Biochemist: The target is restriction endonuclease subunit S from Lactobacillales, possibly just one domain of it: KENIGFSNSTLFKLPSSWCYVKFGGLVLFNIGKTPPRSEPNYWGDDIPWVSISDMSNNGHIFKTKEYLSDFAINQKKVKIASAGTLLMSFKLTIGKVALEVPASHNEAIISIFPYGDKENIIRDYLMRFLPLISTTGNSKDAIKGKTLNSTSISGLLIPISNYREMKDIVTKVDLLFEKVTQLYY

The starting design is a 68-residue minibinder: MVTLEKFLEVATYVVFKPLIYNQKDSPFSPEELEDILREAVDIYDPDDFDDDDIKILAKLIQEVWDDQ

Folding the sequences together gives this model.
Amino acid sequence: KENIGFSNSTLFKLPSSWCYVKFGGLVLFNIGKTPPRSEPNYWGDDIPWVSISDMSNNGHIFKTKEYLSDFAINQKKVKIASAGTLLMSFKLTIGKVALEVPASHNEAIISIFPYGDKENIIRDYLMRFLPLISTTGNSKDAIKGKTLNSTSISGLLIPISNYREMKDIVTKVDLLFEKVTQLYY
Amino acid sequence: MVTLEKFLEVATYVVFKPLIYNQKDSPFSPEELEDILREAVDIYDPDDFDDDDIKILAKLIQEVWDDQ
Repeated sequence: KENIGFSNSTLFKLPSSWCYVKFGGLVLFNIGKTPPRSEPNYWGDDIPWVSISDMSNNGHIFKTKEYLSDFAINQKKVKIASAGTLLMSFKLTIGKVALEVPASHNEAIISIFPYGDKENIIRDYLMRFLPLISTTGNSKDAIKGKTLNSTSISGLLIPISNYREMKDIVTKVDLLFEKVTQLYY
Repeated sequence: MVTLEKFLEVATYVVFKPLIYNQKDSPFSPEELEDILREAVDIYDPDDFDDDDIKILAKLIQEVWDDQ
């Protein structure tokens, strides 16, 4: 039934122009892989390979602590996500980050490809919204710190509207972040 | 005032509701925003996020709407 650790009743009551959709109906996502560490031919300095230690809240990834070789790609041990791709961990309290370079990632992380999102409106919206799911309605509960699975991630309910409204929300959140950041200078 | 990271975390977690309901103009007075934020702070219980932080955040939220 519910695989996400909290119910729909913990989400926002929505205005009539908004509706909830399942994450799996909004995006395609890919789970990463860890090539065997005992096989040095898979590791090198060709392709960044993202692990949890490379991720941060609202961050961007330009480089990683570990890299794979082109051999790992040629042997189809991993897939590469293009620059601009949003990454998320199965542990929802970990930040959401956008790739600034092509990269692969381990199995604790998914790469997210919103359907029909040529201008990254849904990507940017998800980057701002997804952190709320781990804390909405029940921040002290079992979902905090829990590792979800692909089924429960696919079932997460995402409030959406038309592209203009979602883009406007992102703009306002980003401006607020800028103003808050200025308080600390 | 709390750390920047904590302030942004609270801001992210608690402001989506007002943004969803009022994308063009704020439906809330500054006092109403403060009440919404106090409720959210009780839920998330961030360390040392006090009344001054709430007032600052509510004011910044209102400024974002006013820039429209």

Where does it sit?

Structural biologist: Its first and third helices cover a largely hydrophobic target surface, running from Phe12 and Pro15 in a loop, past Leu132, to a helix bearing Ile169, Leu176, Val180 and Tyr184. All structures and binding effects here are computed, not measured.

Biochemist: What does p.Phe7Met/p.Leu8Lys do?

Structural biologist: It is predicted to improve binding, and becomes the parent for further changes. In helix 1, Met7 keeps the contact with target Val180 and adds Tyr184, while Lys8 retains target Phe177 but leaves Val180. Neither change can be credited alone.

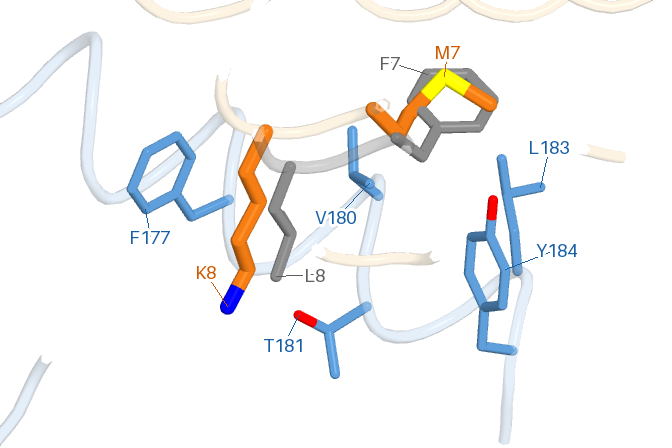
The p.Phe7Met/p.Leu8Lys changes near target Phe177, Val180 and Tyr184, with old side chains gray, new ones orange and target residues blue. These views use one predicted model apiece and draw its polar contacts as dashes; the text counts only contacts that most of the models share.

Biochemist: And p.Val2Ile/p.Gln68Leu, near the chain ends?

Structural biologist: Predicted affinity decreases sharply. Ile2 preserves the backbone hydrogen bond to target Tyr184, but Leu68 loses glutamine's contact with target Lys172. That hardly explains so large a drop.

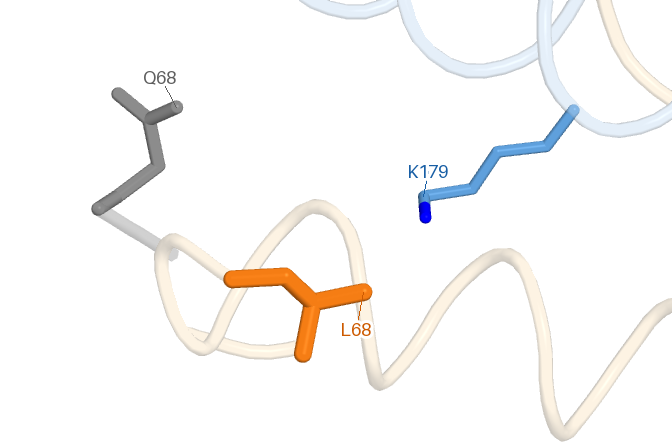
The p.Gln68Leu change near target Lys179, with the old binder overlaid on the new pose.

Biochemist: What about p.Leu19Trp/p.Val64Gln?

Structural biologist: This mutant is predicted to bind far worse. Trp19 in helix 1 adds target Asp168. In helix 3, Gln64 hydrogen-bonds to the target's Lys172 backbone but gives up Leu175 and Lys179, and binder Glu63 loses its salt bridge. Lost nonpolar packing may matter, though either change could be responsible.

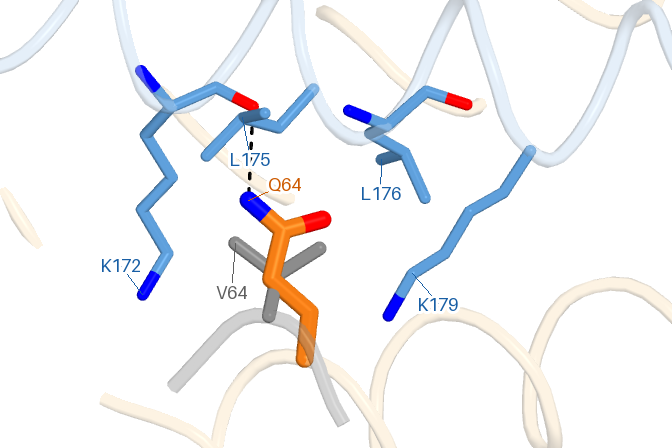
The p.Val64Gln change among target Lys172, Leu175, Leu176 and Lys179.

Biochemist: How does p.Tyr44Leu fare, in helix 2?

Structural biologist: It is predicted to bind more tightly and becomes the parent. Tyrosine touches target Leu132 and Thr135, leucine only Thr135. Elsewhere, binder Asn22 gains a hydrogen bond to target Lys172. The smaller side chain may let the binder settle better.

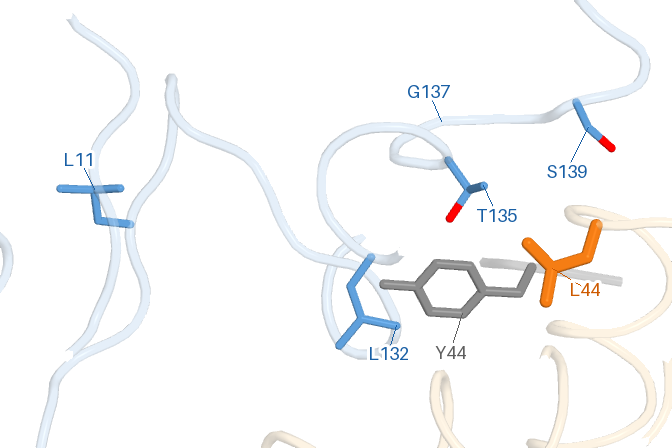
The p.Tyr44Leu change beside target Leu132 and Thr135.

Biochemist: And p.Met7Lys/p.Tyr21Asn?

Structural biologist: The pair is predicted to impair binding. Lys7 rests on target Tyr184 instead of Val180. At helix 1's far end, Asn21 only grazes the target loop, where tyrosine covers Phe12 and Pro15 and hydrogen-bonds to the Lys13 backbone. Both changes plausibly sacrifice hydrophobic contact.

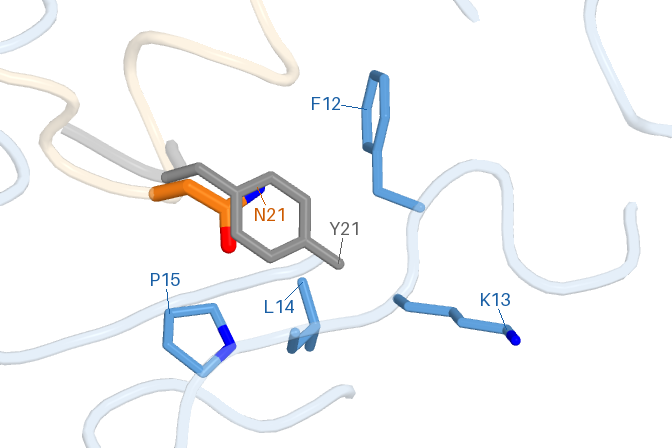
The p.Tyr21Asn change beside target Phe12, Lys13 and Pro15.

Biochemist: What happens with p.Val15Trp?

Structural biologist: Predicted affinity decreases greatly. Valine, in helix 1, lies against target Leu176; tryptophan also reaches Lys172 and Val173. Despite the added contacts, its ring may be too bulky between the helices.

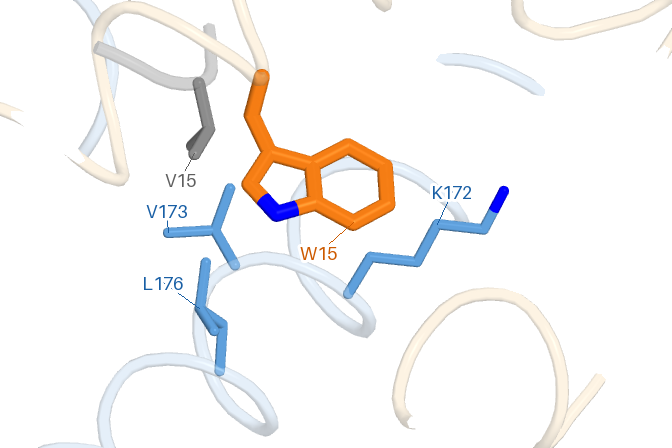
The p.Val15Trp change facing target Lys172, Val173 and Leu176.

Biochemist: And next door, p.Phe16Lys?

Structural biologist: It is predicted to diminish binding. Phenylalanine nestles among target residues including Tyr125, Phe129, Leu132 and Ile169. Lysine loses Tyr125 and Ile169, among others, and the binder shifts. This hydrophobic patch probably accommodates a charge poorly.

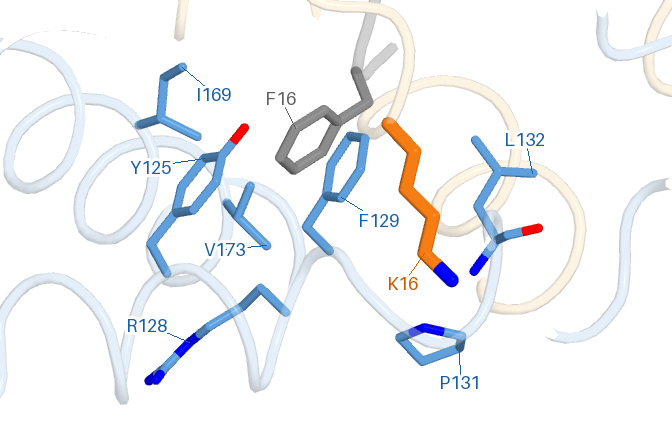
The p.Phe16Lys change among target Tyr125, Phe129, Leu132 and Ile169.

Biochemist: What about p.Ile36Leu?

Structural biologist: Predicted binding is essentially unchanged, so the parent stays. Either isomer at this helix 2 position merely brushes target Ile4.

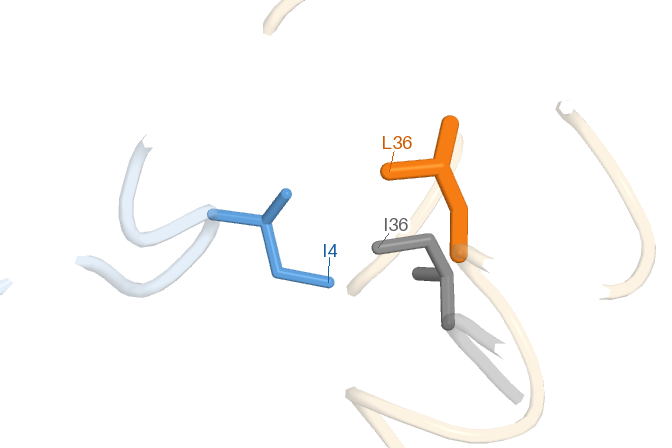
The p.Ile36Leu change near target Ile4.

Biochemist: And p.Asp67Glu?

Structural biologist: Predicted affinity holds about steady, and the change is not kept. Both acids form a salt bridge from the end of helix 3 to target Lys179, so the extra length seems immaterial.

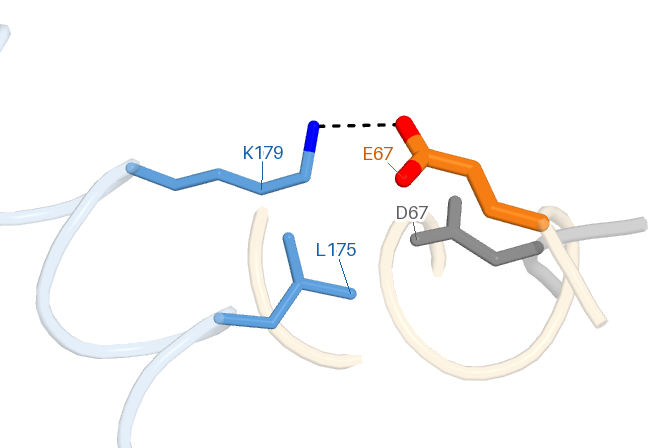
The p.Asp67Glu change beside target Leu175 and Lys179.

Biochemist: What does p.Asn22His/p.Pro46Asp do, in the loops?

Structural biologist: It makes little predicted difference, and the parent remains. His22 loses the hydrogen bond to target Lys172, suggesting that bond is dispensable. Position 46 has no lasting target contact either way.

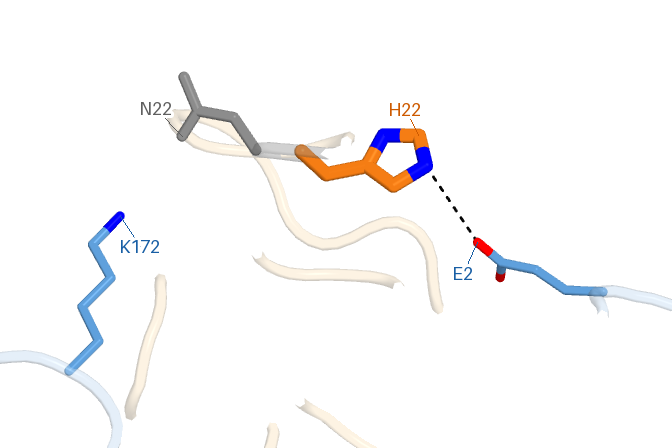
The p.Asn22His change with target Glu2 and Lys172.

Biochemist: And p.Ile56Trp/p.Ile61Arg, in helix 3?

Structural biologist: This mutant is predicted to bind much more weakly. Trp56 touches target Val180 as well as Leu183, while Arg61 stays on target Leu176, and the binder moves. Added bulk, a charge against leucine, or both could be the cause.

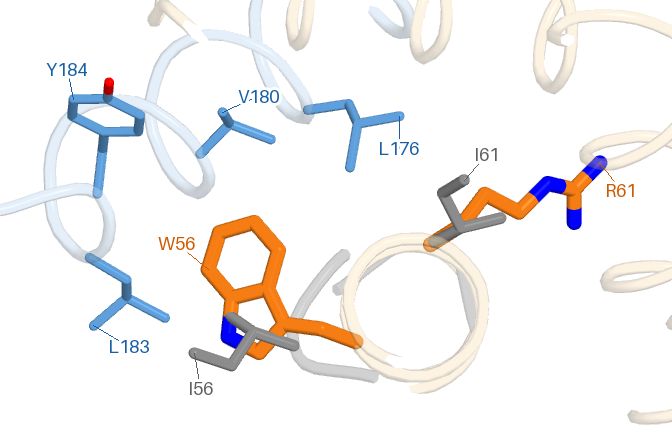
The p.Ile56Trp/p.Ile61Arg changes facing target Leu176, Val180 and Leu183.

Biochemist: How about p.Glu39Asp?

Structural biologist: It is predicted to bind about equally and is set aside. Shortening this helix 2 acid removes only a glancing contact with target Lys1.

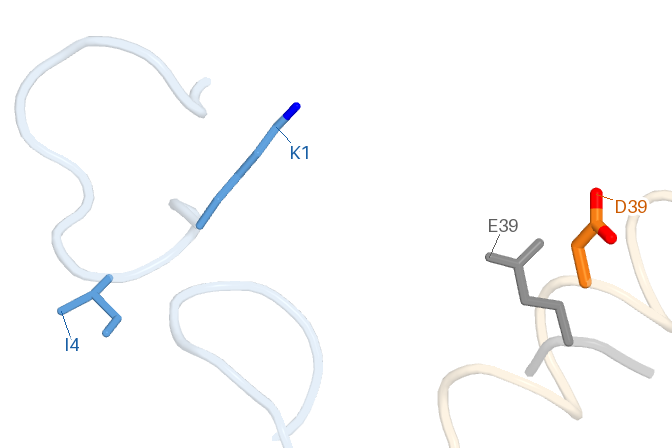
The p.Glu39Asp change near target Lys1 and Ile4.

Biochemist: And p.Met7Asn?

Structural biologist: Predicted affinity decreases. Asparagine still touches target Val180 and adds a hydrogen bond to Tyr184, but the pose shifts and binder Leu44 leaves target Thr135. Position 7 apparently prefers a nonpolar side chain, consistent with the earlier lysine mutant.

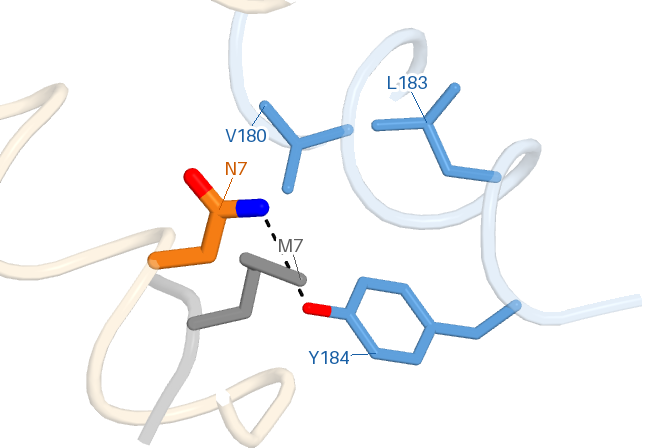
The p.Met7Asn change beside target Val180 and Tyr184.

Biochemist: What about p.Tyr21Trp?

Structural biologist: It is predicted to bind worse. Tryptophan keeps the hydrogen bond to the target's Lys13 backbone and the Pro15 contact, but trades Phe12 for packing against Lys13 and Leu14. Tyrosine's shape may suit this loop better.

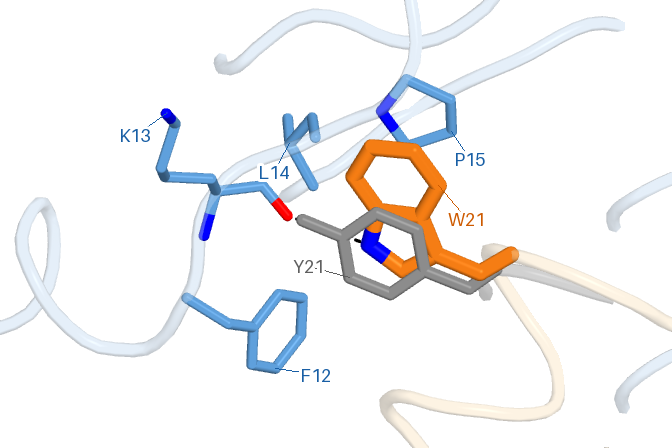
The p.Tyr21Trp change along target Phe12, Lys13, Leu14 and Pro15.

Biochemist: And p.Leu19Tyr?

Structural biologist: It is predicted to boost binding, giving a new parent. Leucine touches target Lys172, whereas tyrosine lies against Glu165, Asp168 and Ile169, where a ring with a polar tip may suit the mixed surface. The binder repositions: its Tyr13 meets target Phe12, its Val15 moves onto target Ile169 and Val173, and its Tyr21 loses the hydrogen bond. The earlier tryptophan came with another change, so the two rings cannot be compared directly.

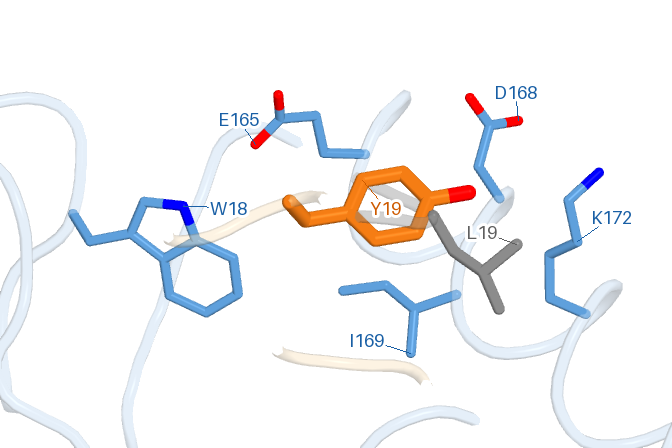
The p.Leu19Tyr change near target Glu165, Asp168 and Ile169, with the old binder overlaid on the new pose.

Biochemist: What does p.Thr12Lys/p.Tyr13Asp do, midway along helix 1?

Structural biologist: It is predicted to impair binding severely. Lys12 keeps target Leu132 and adds Phe177, but Asp13 loses tyrosine's packing against target Leu11 and Phe12 and its hydrogen bond to the Leu11 backbone. The pose shifts, and binder Phe16 leaves target Phe12 and Trp18.

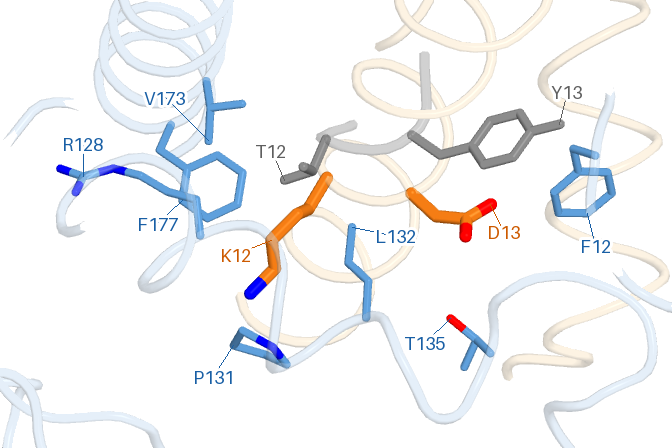
The p.Thr12Lys/p.Tyr13Asp changes near target Phe12, Leu132, Thr135 and Phe177.

Biochemist: And p.Tyr13Arg alone?

Structural biologist: Predicted affinity decreases steeply. Arginine hydrogen-bonds to target Thr135 and the Leu132 backbone but abandons Leu11 and Phe12, and binder Phe16 again loses target Phe12 and Trp18. Both mutants suggest that tyrosine helps hold helix 1 against that loop.

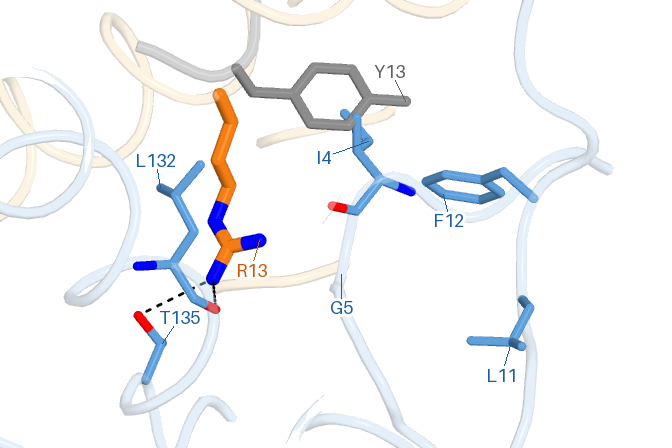
The p.Tyr13Arg change among target Leu11, Phe12, Leu132 and Thr135.

Biochemist: Which design is best overall?

Structural biologist: The one carrying p.Phe7Met/p.Leu8Lys/p.Leu19Tyr/p.Tyr44Leu, which has a confidently modelled interface and is predicted to bind far better than the start: MVTLEKMKEVATYVVFKPYIYNQKDSPFSPEELEDILREAVDILDPDDFDDDDIKILAKLIQEVWDDQ

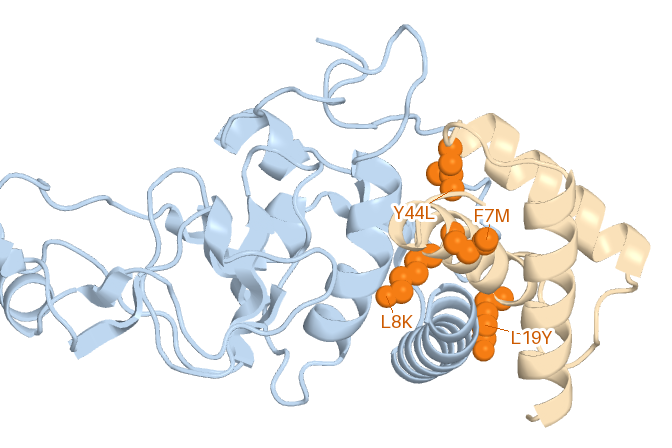
The final complex, with the target pale blue, the binder pale orange and the changed side chains as orange spheres.

Biochemist: So what does this target want from a binder?

Structural biologist: The predictions favor a hydrophobic helix 1 with well-placed aromatics: Tyr13 against target Leu11 and Phe12, Phe16 in the patch around target Phe129, and Tyr19 beside target Glu165, Asp168 and Ile169. They also favor compact Val15, nonpolar Met7 against target Val180, and leucine over tyrosine at binder position 44.

In the model, binder Ile56, Leu60, Ile61 and Val64 add aliphatic packing along the target's last helix. Binder Glu63 and Asp67 pair with target Lys179, and the binder's N-terminal backbone hydrogen-bonds to target Tyr184.

The predictions disfavor charge at binder positions 13 and 16, tryptophan at 15 or 21, and a polar side chain at 7. Here, a new hydrogen bond does not appear to make up for losing a well-fitted hydrophobic side chain.